Reshaping a nanobody interface with a ribosomal L25p protein

The target is a ribosomal L25p family protein from Actinomycetaceae. All structures and outcomes here are computed predictions, and real binding may differ.

Target sequence: MADVIRLEATVRTDFGKGFARRSRMAGKVPAVVYGPNLAPVHVELPGHEVFMIVKNNRQATLSIAFDGKEQLAVIKDVQRHPVRRDILHVDLVAVEG

Starting nanobody: EVQLQASGGGLVQPGGSLRLSCAASGITSPIHLTSWYRQAPGKQREVVATIAGNGITNYQDSVEGRFTISRDMAKNTVYLQMNSLKPEDTAVYFCNAIIDPLSAENYWGQGTQVTVSS

In silico complex, binder last:
């Protein structure tokens, strides 16, 4: 069984383009987690770890830890700045382990 | 101003079908994620189906195979086709949309009542 990469996440409570930009400036990447039986949840992920996963191991199964629970997910879409190419946001889709 | 208009609810007999619509107006970009929720009397609101801008769909286990979520990108409208309806599907149905994933602001339509009863 392939190793699962654990990411510590914080549920987003502040929304808007200004908050998203501020989060990225603080080294976080906004993401949304959704899937079967799972209402969409907006979280912040550690930006450096997300960058390394996208670069080196994009197909990895991730364990997203938030609110005292863990959700297995995979990266399904990455939103990037059209010129600079830095990661702006990530879509994560829930999977079964 | 972004607005969602949910419609299509009604009274049907068990085994019947309904199609719900969620039309978005006031948007300048494709919807990133649309979700249908439902809330039955005395219960918490629960997600029923989602469709992402990239076409990925997801369903609650209890409706998979009976409900189909789809979209018309030209009309900025998302549909929920509900077949083989059961009394336990009785609820107020709400649509929710996230337009810009960066802002993560979400928008709700007004609820539309679905009642499955003889």
């Amino acid at each position: 069984m392939a190793d699962v990469i654990r990411l510590e996440a914080t549920v987003r409570t502040d929304f808007g383009k200004g908050f998203a930009r501020r989060s990225r400036m603080a080294g976080k990447v906004p993401a949304v987690v959704y899937g079967p039986n799972l209402a969409p949840v907006h979280v912040e992920l550690p930006g450096h770890e997300v960058f390394m996963i996208v670069k080196n191991n994009r197909q990895a199964t991730l364990s997203i830890a938030f609110d005292g629970k863990e959700q297995l997910a995979v990266i399904k879409d990455v939103q990037r700045h059209p010129v600079r190419r830095d990661i702006l946001h990530v879509d994560l889709v829930a999977v079964e382990g | 101003e972004v607005q969602l208009q949910a419609s299509g609810g009604g009274l049907v007999q068990p085994g019947g079908s309904l199609r719900l619509s969620c039309a978005a107006s006031g948007i300048t970009s494709p919807i990133h994620l649309t979700s249908w929720y439902r809330q039955a009397p005395g219960k918490q609101r629960e997600v029923v189906a989602t469709i992402a801008g990239n076409g990925i769909t997801n369903y609650q286990d209890s409706v998979e195979g009976r409900f189909t979520i789809s979209r018309d990108m030209a009309k900025n409208t998302v549909y929920l086709q509900m077949n083989s309806l059961k009394p336990e599907d009785t609820a107020v149905y709400f649509c929710n949309a996230i337009i810009d994933p960066l802002s993560a602001e979400n928008y709700w339509g007004q609820g539309t009542q679905v009642t499955v009863s003889s």

Numbering runs sequentially along each chain, without an antibody scheme, and residues are the nanobody's unless labelled as the target's.

The starting design uses all three CDR loops. In CDR1, H32 and L33 lie against the target's strands. CDR2 reaches target Y34 and K76 and, with framework Y37, V47 and D61, meets the target loop beginning at G35. CDR3 spans target R12, F15 to K17, H42, L88 and H89, with a salt bridge from D100 to target K17. Each design is built from, and compared with, the best so far, called the parent.

1. I56E and L102F replace an isoleucine resting on target K76 and a leucine touching target L88 and H89. Predicted binding is weaker, so the parent stays. E56 gains a salt bridge to target K76, but F102 loses target H89 and a backbone hydrogen bond to target R12. The ring may fit poorly, though neither substitution is tested alone.

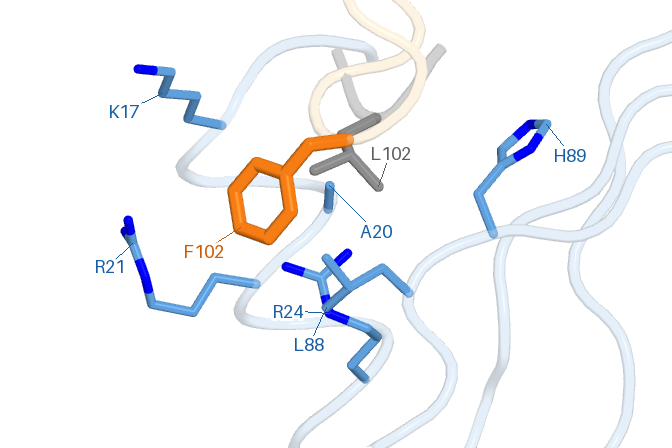
L102F near target L88 and H89, with the old side chain gray, the new one orange and target residues blue. Here and below, any dashes link polar atoms that lie close in one sampled model; a bond that most other predictions lack is treated as absent in the text.

2. S103T and A104G alter a serine paired backbone to backbone with target G16 and an alanine against target F15 and H42. The pair is predicted to boost binding and is carried forward. T103 keeps the pairing, touches target K17 and adds a backbone hydrogen bond to target R12, while G104 makes little contact. Threonine's extra methyl, glycine's flexibility or both may settle the loop.

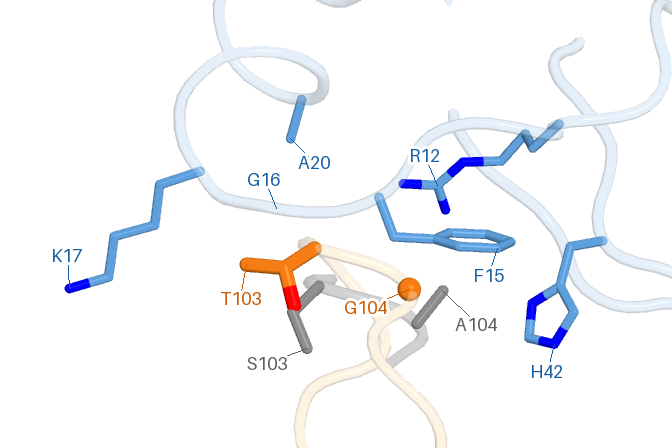
S103T and A104G beside target R12, F15, G16, K17 and H42.

3. H32L removes the histidine that hydrogen-bonds to target D91. Predicted affinity decreases sharply, and the substitution is dropped. The nanobody can no longer be placed reliably, plausibly because leucine offers that carboxylate no polar partner.

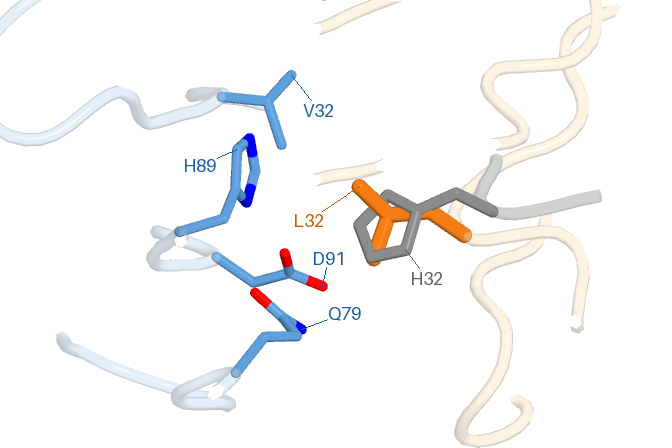
H32L among target V32, Q79, H89 and D91.

4. L33F, T50F and Y59L come together. L33 touches target Y34 and P40, T50 also meets that proline, and Y59 grazes target P36 and N37. The design is far inferior by the score and is discarded. No dependable binding arrangement emerges; two new rings may crowd target P40, but the substitutions cannot be judged separately.

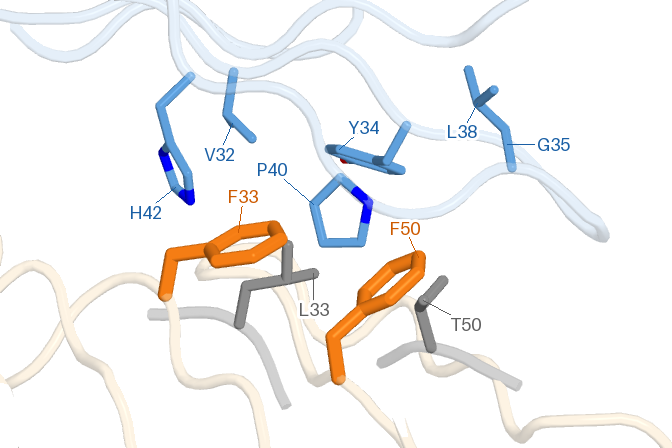
L33F and T50F around target Y34 and P40.

5. L102I reshapes a residue that leans on target L88 and bonds through its backbone to target R12. Predicted affinity increases, making this the parent. Both contacts persist, and H32 now also presses against target D91. Isoleucine's branch near the backbone may steady the loop, though the local contacts show no clear cause.

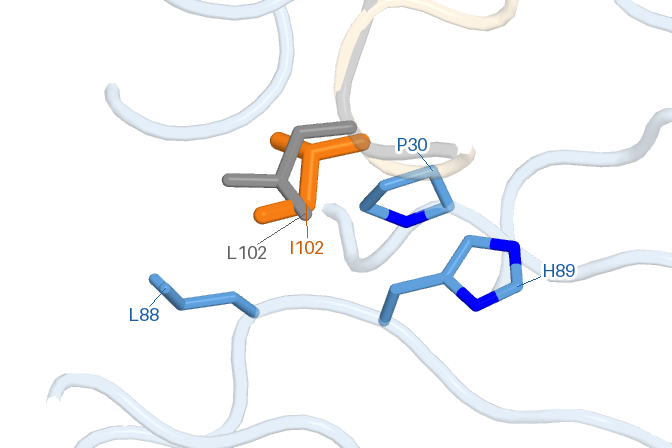
L102I beside target P30, L88 and H89.

6. H32Y, L33I and P101Y change the residues facing target D91, target Y34 and P40, and target R12 and H89, respectively. The predicted effect is strongly negative, and none is kept. Y32 retains the hydrogen bond, but I33 trades target P40 for V32, and Y101 and I102 both lack the backbone bonds to target R12. Losing proline's rigidity may contribute by unsettling CDR3.

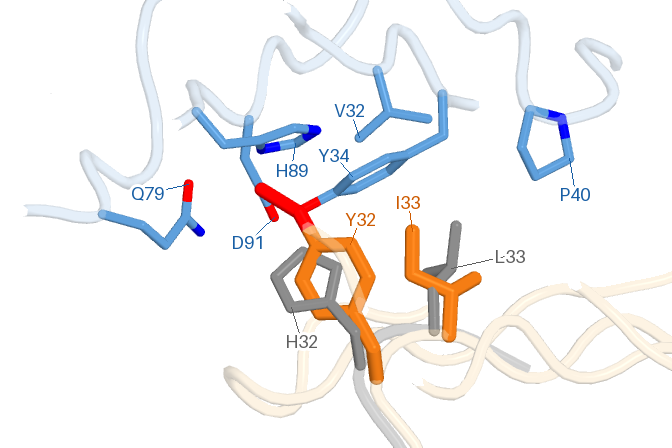
H32Y and L33I with target V32, Y34, P40 and D91.

7. I56L swaps the isoleucine on target K76 for its isomer. Predicted binding is about the same, so the parent stands. L56 keeps that contact and reaches target V93, while S35 leaves target P40. Either shape seems to suit the lysine's hydrocarbon stem.

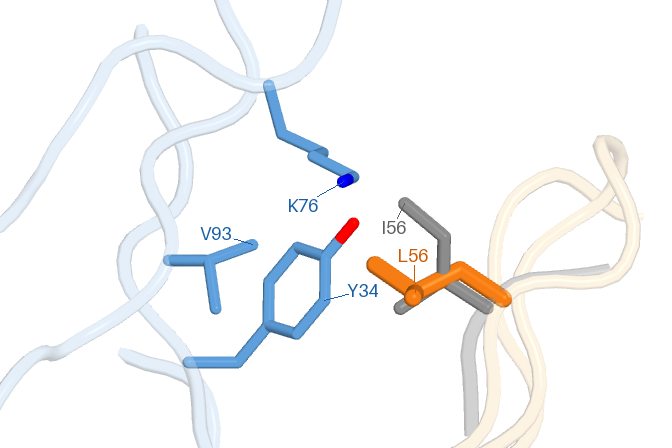
I56L near target Y34, K76 and V93.

8. G53K and D100N, at positions with no consistent target contact in the parent, accompany I56L beside target K76. Predicted binding is stronger, and all three are adopted. K53 and N100 find no lasting partner either; H32 gains target Q79 and T50 loses target P40. Since I56L alone is neutral, the other substitutions probably matter, perhaps through a more positive net charge, but the contacts do not settle it.

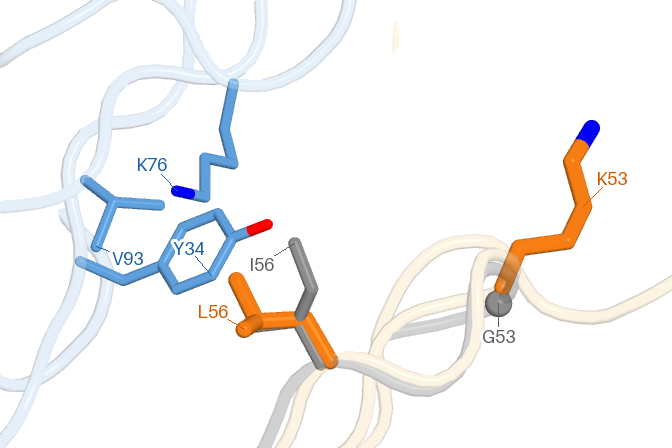
I56L and G53K with target Y34, K76 and V93.

9. L33I and N54S modify the leucine on target Y34 and P40 and an asparagine brushing target K76 and D77. Together they are predicted to diminish binding and are set aside. I33 again shifts from target P40 to V32, while S54 stays peripheral. Leucine's shape may span this site better, although its role is not isolated here.

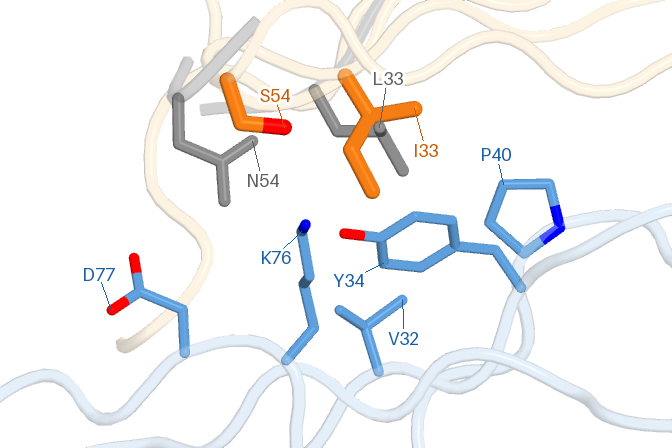
L33I and N54S with target V32, Y34, P40, K76 and D77.

10. H32Y alone replaces the histidine touching target Q79 and bonded to target D91. Predicted affinity decreases, so histidine stays. Tyrosine preserves the hydrogen bond but exchanges target Q79 for V32 and H89, and T103 loses its bond to target R12. The larger ring may nudge CDR3 out of position.

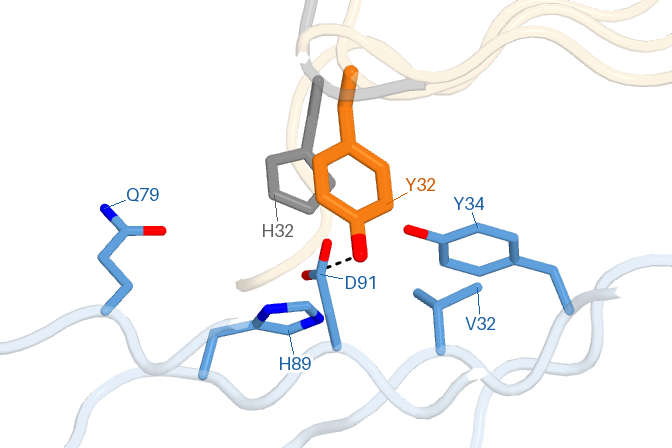
H32Y among target V32, Q79, H89 and D91.

11. T103I removes the hydroxyl from a residue contacting target R12, G16 and K17. The predicted effect is neutral, and threonine is retained. I103 loses the bond to target R12 but keeps the other contacts, suggesting that backbone pairing and packing matter more here than the hydroxyl.

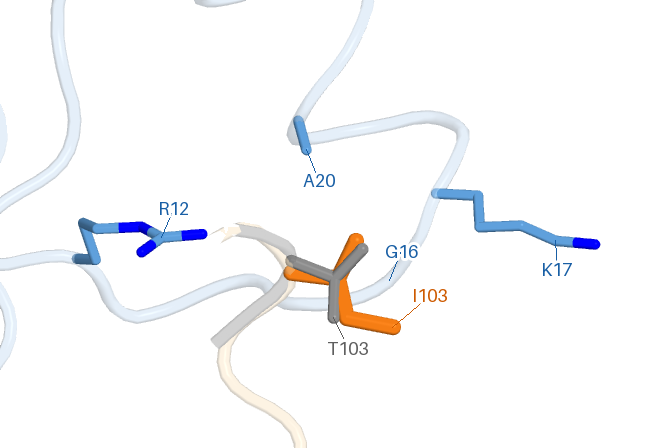
T103I beside target R12, G16, K17 and A20.

12. Y59M replaces a tyrosine that only skims target P36 and N37. The design is level with the parent by the score and is not adopted. Methionine just brushes target P36, so this side chain probably contributes little.

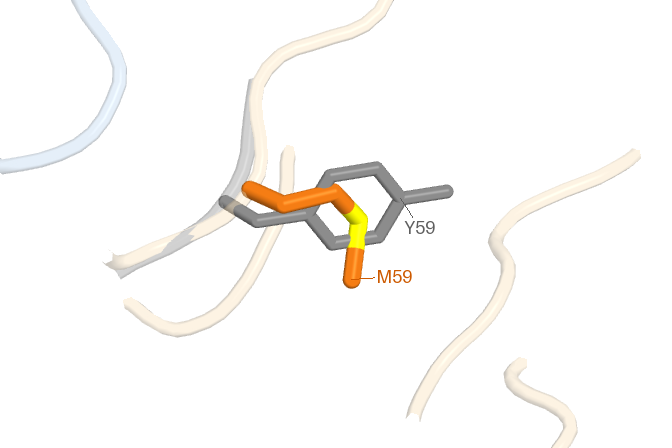
Y59M, with no target residue near enough to draw.

13. N54S, N58F and N100D alter a marginal neighbour of target K76 and D77, a residue lying on target G35 and P36, and one without a steady partner. Predicted affinity hardly moves, and the parent remains. F58 adds target Y34 and V93, and Y59 pairs its backbone with target N37, but P101 and I102 lose their bonds to target R12. Gains and losses may cancel.

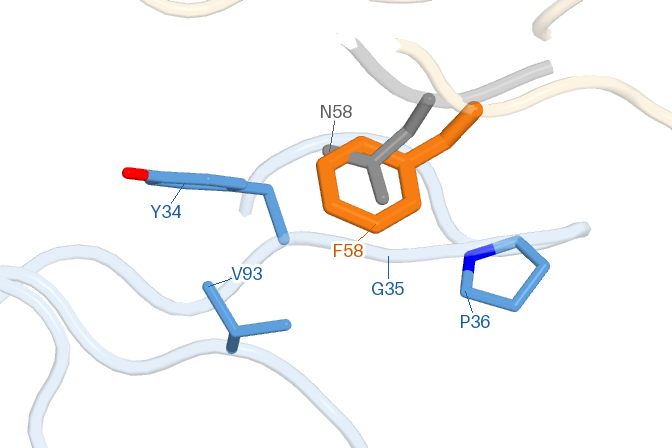
N58F near target Y34, G35, P36 and V93.

14. P101Y and T103K replace the proline on target H89 and the threonine on target G16 and K17, both backbone-bonded to target R12. Predicted binding is much weaker, and both are dropped. The nanobody's placement becomes uncertain. A looser loop, or a lysine repelled by target R12 and K17, could be responsible.

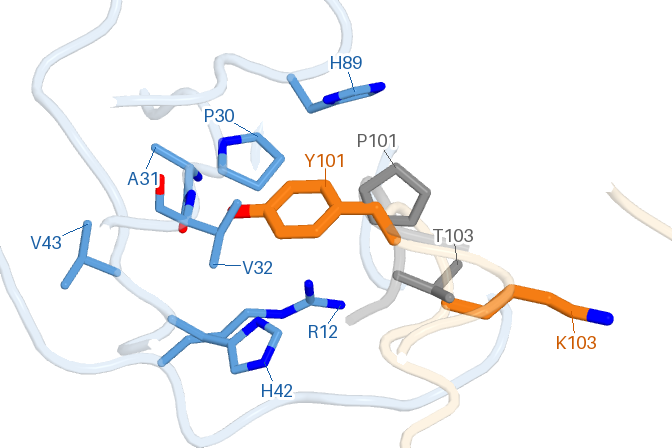
P101Y and T103K with target R12, P30, V32, H42 and H89.

15. L33T puts a shorter, polar residue where leucine meets target Y34 and P40. It is predicted to diminish binding greatly, so leucine stays. No trustworthy complex is modelled, probably because threonine cannot fill the hydrophobic space by these rings.

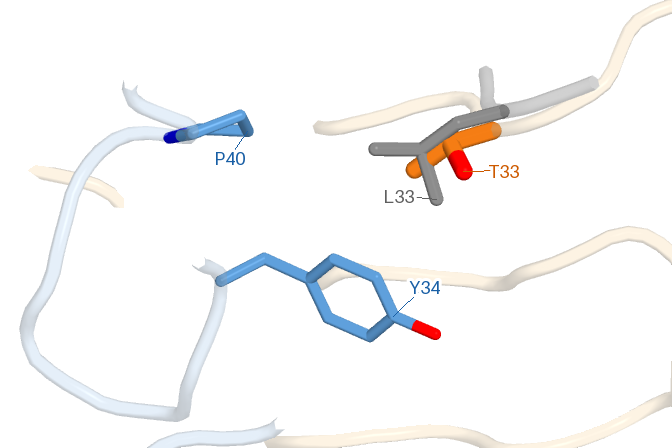
L33T beside target Y34 and P40.

16. L33G removes that same side chain from target Y34 and P40, while T103I changes the threonine facing target R12, G16 and K17. The predicted effect is strongly negative, and the parent holds. I103 reaches target A20, but G33 scarcely meets target Y34. Because T103I alone is neutral, the missing leucine is the likely cause.

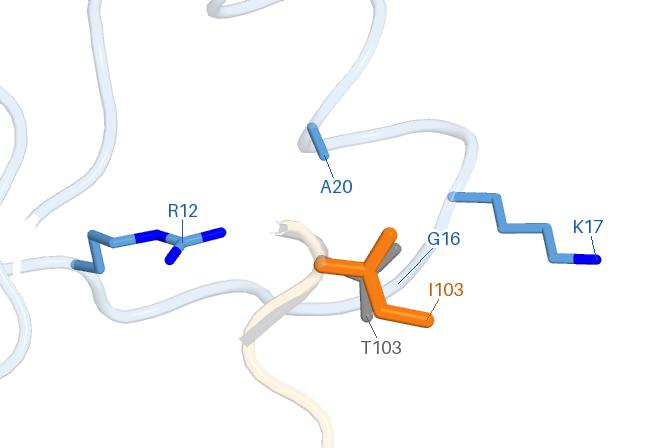
T103I near target R12, G16, K17 and A20.

The best overall is design 8, which carries G53K, I56L, D100N, L102I, S103T and A104G. Its predicted binding is far stronger than the starting design's, and its interface is modelled with confidence.

Final nanobody: EVQLQASGGGLVQPGGSLRLSCAASGITSPIHLTSWYRQAPGKQREVVATIAKNGLTNYQDSVEGRFTISRDMAKNTVYLQMNSLKPEDTAVYFCNAIINPITGENYWGQGTQVTVSS

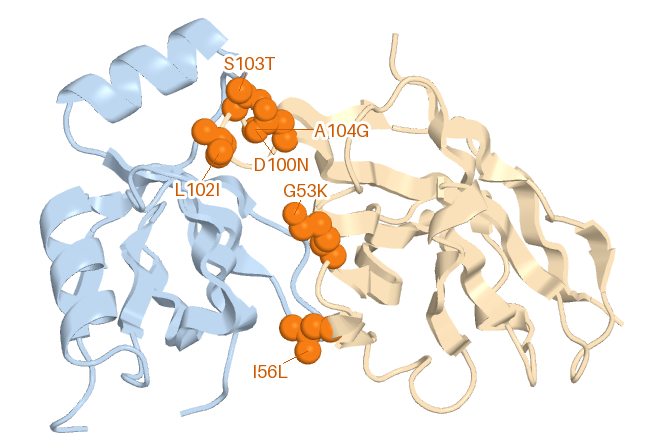
The final complex, with the target pale blue, the nanobody pale orange and side chains that differ from the start as orange spheres.

The predictions favor two anchors on the target's strands: a histidine at nanobody position 32 that hydrogen-bonds to target D91, and a leucine at 33 that spans target Y34 and P40. In CDR3 they favor proline at 101, isoleucine at 102 against target L88, and threonine or isoleucine at 103 followed by glycine, with the loop's backbone bonding to target R12 and G16. Position 56 accepts leucine or isoleucine against target K76, while K53 and N100 are supported only in combination.

The changes to avoid are replacing either anchor and, on the evidence of combined substitutions, putting aromatic rings at 101 or 102. An added salt bridge or wider packing does not ensure stronger predicted binding when existing contacts are lost along the way.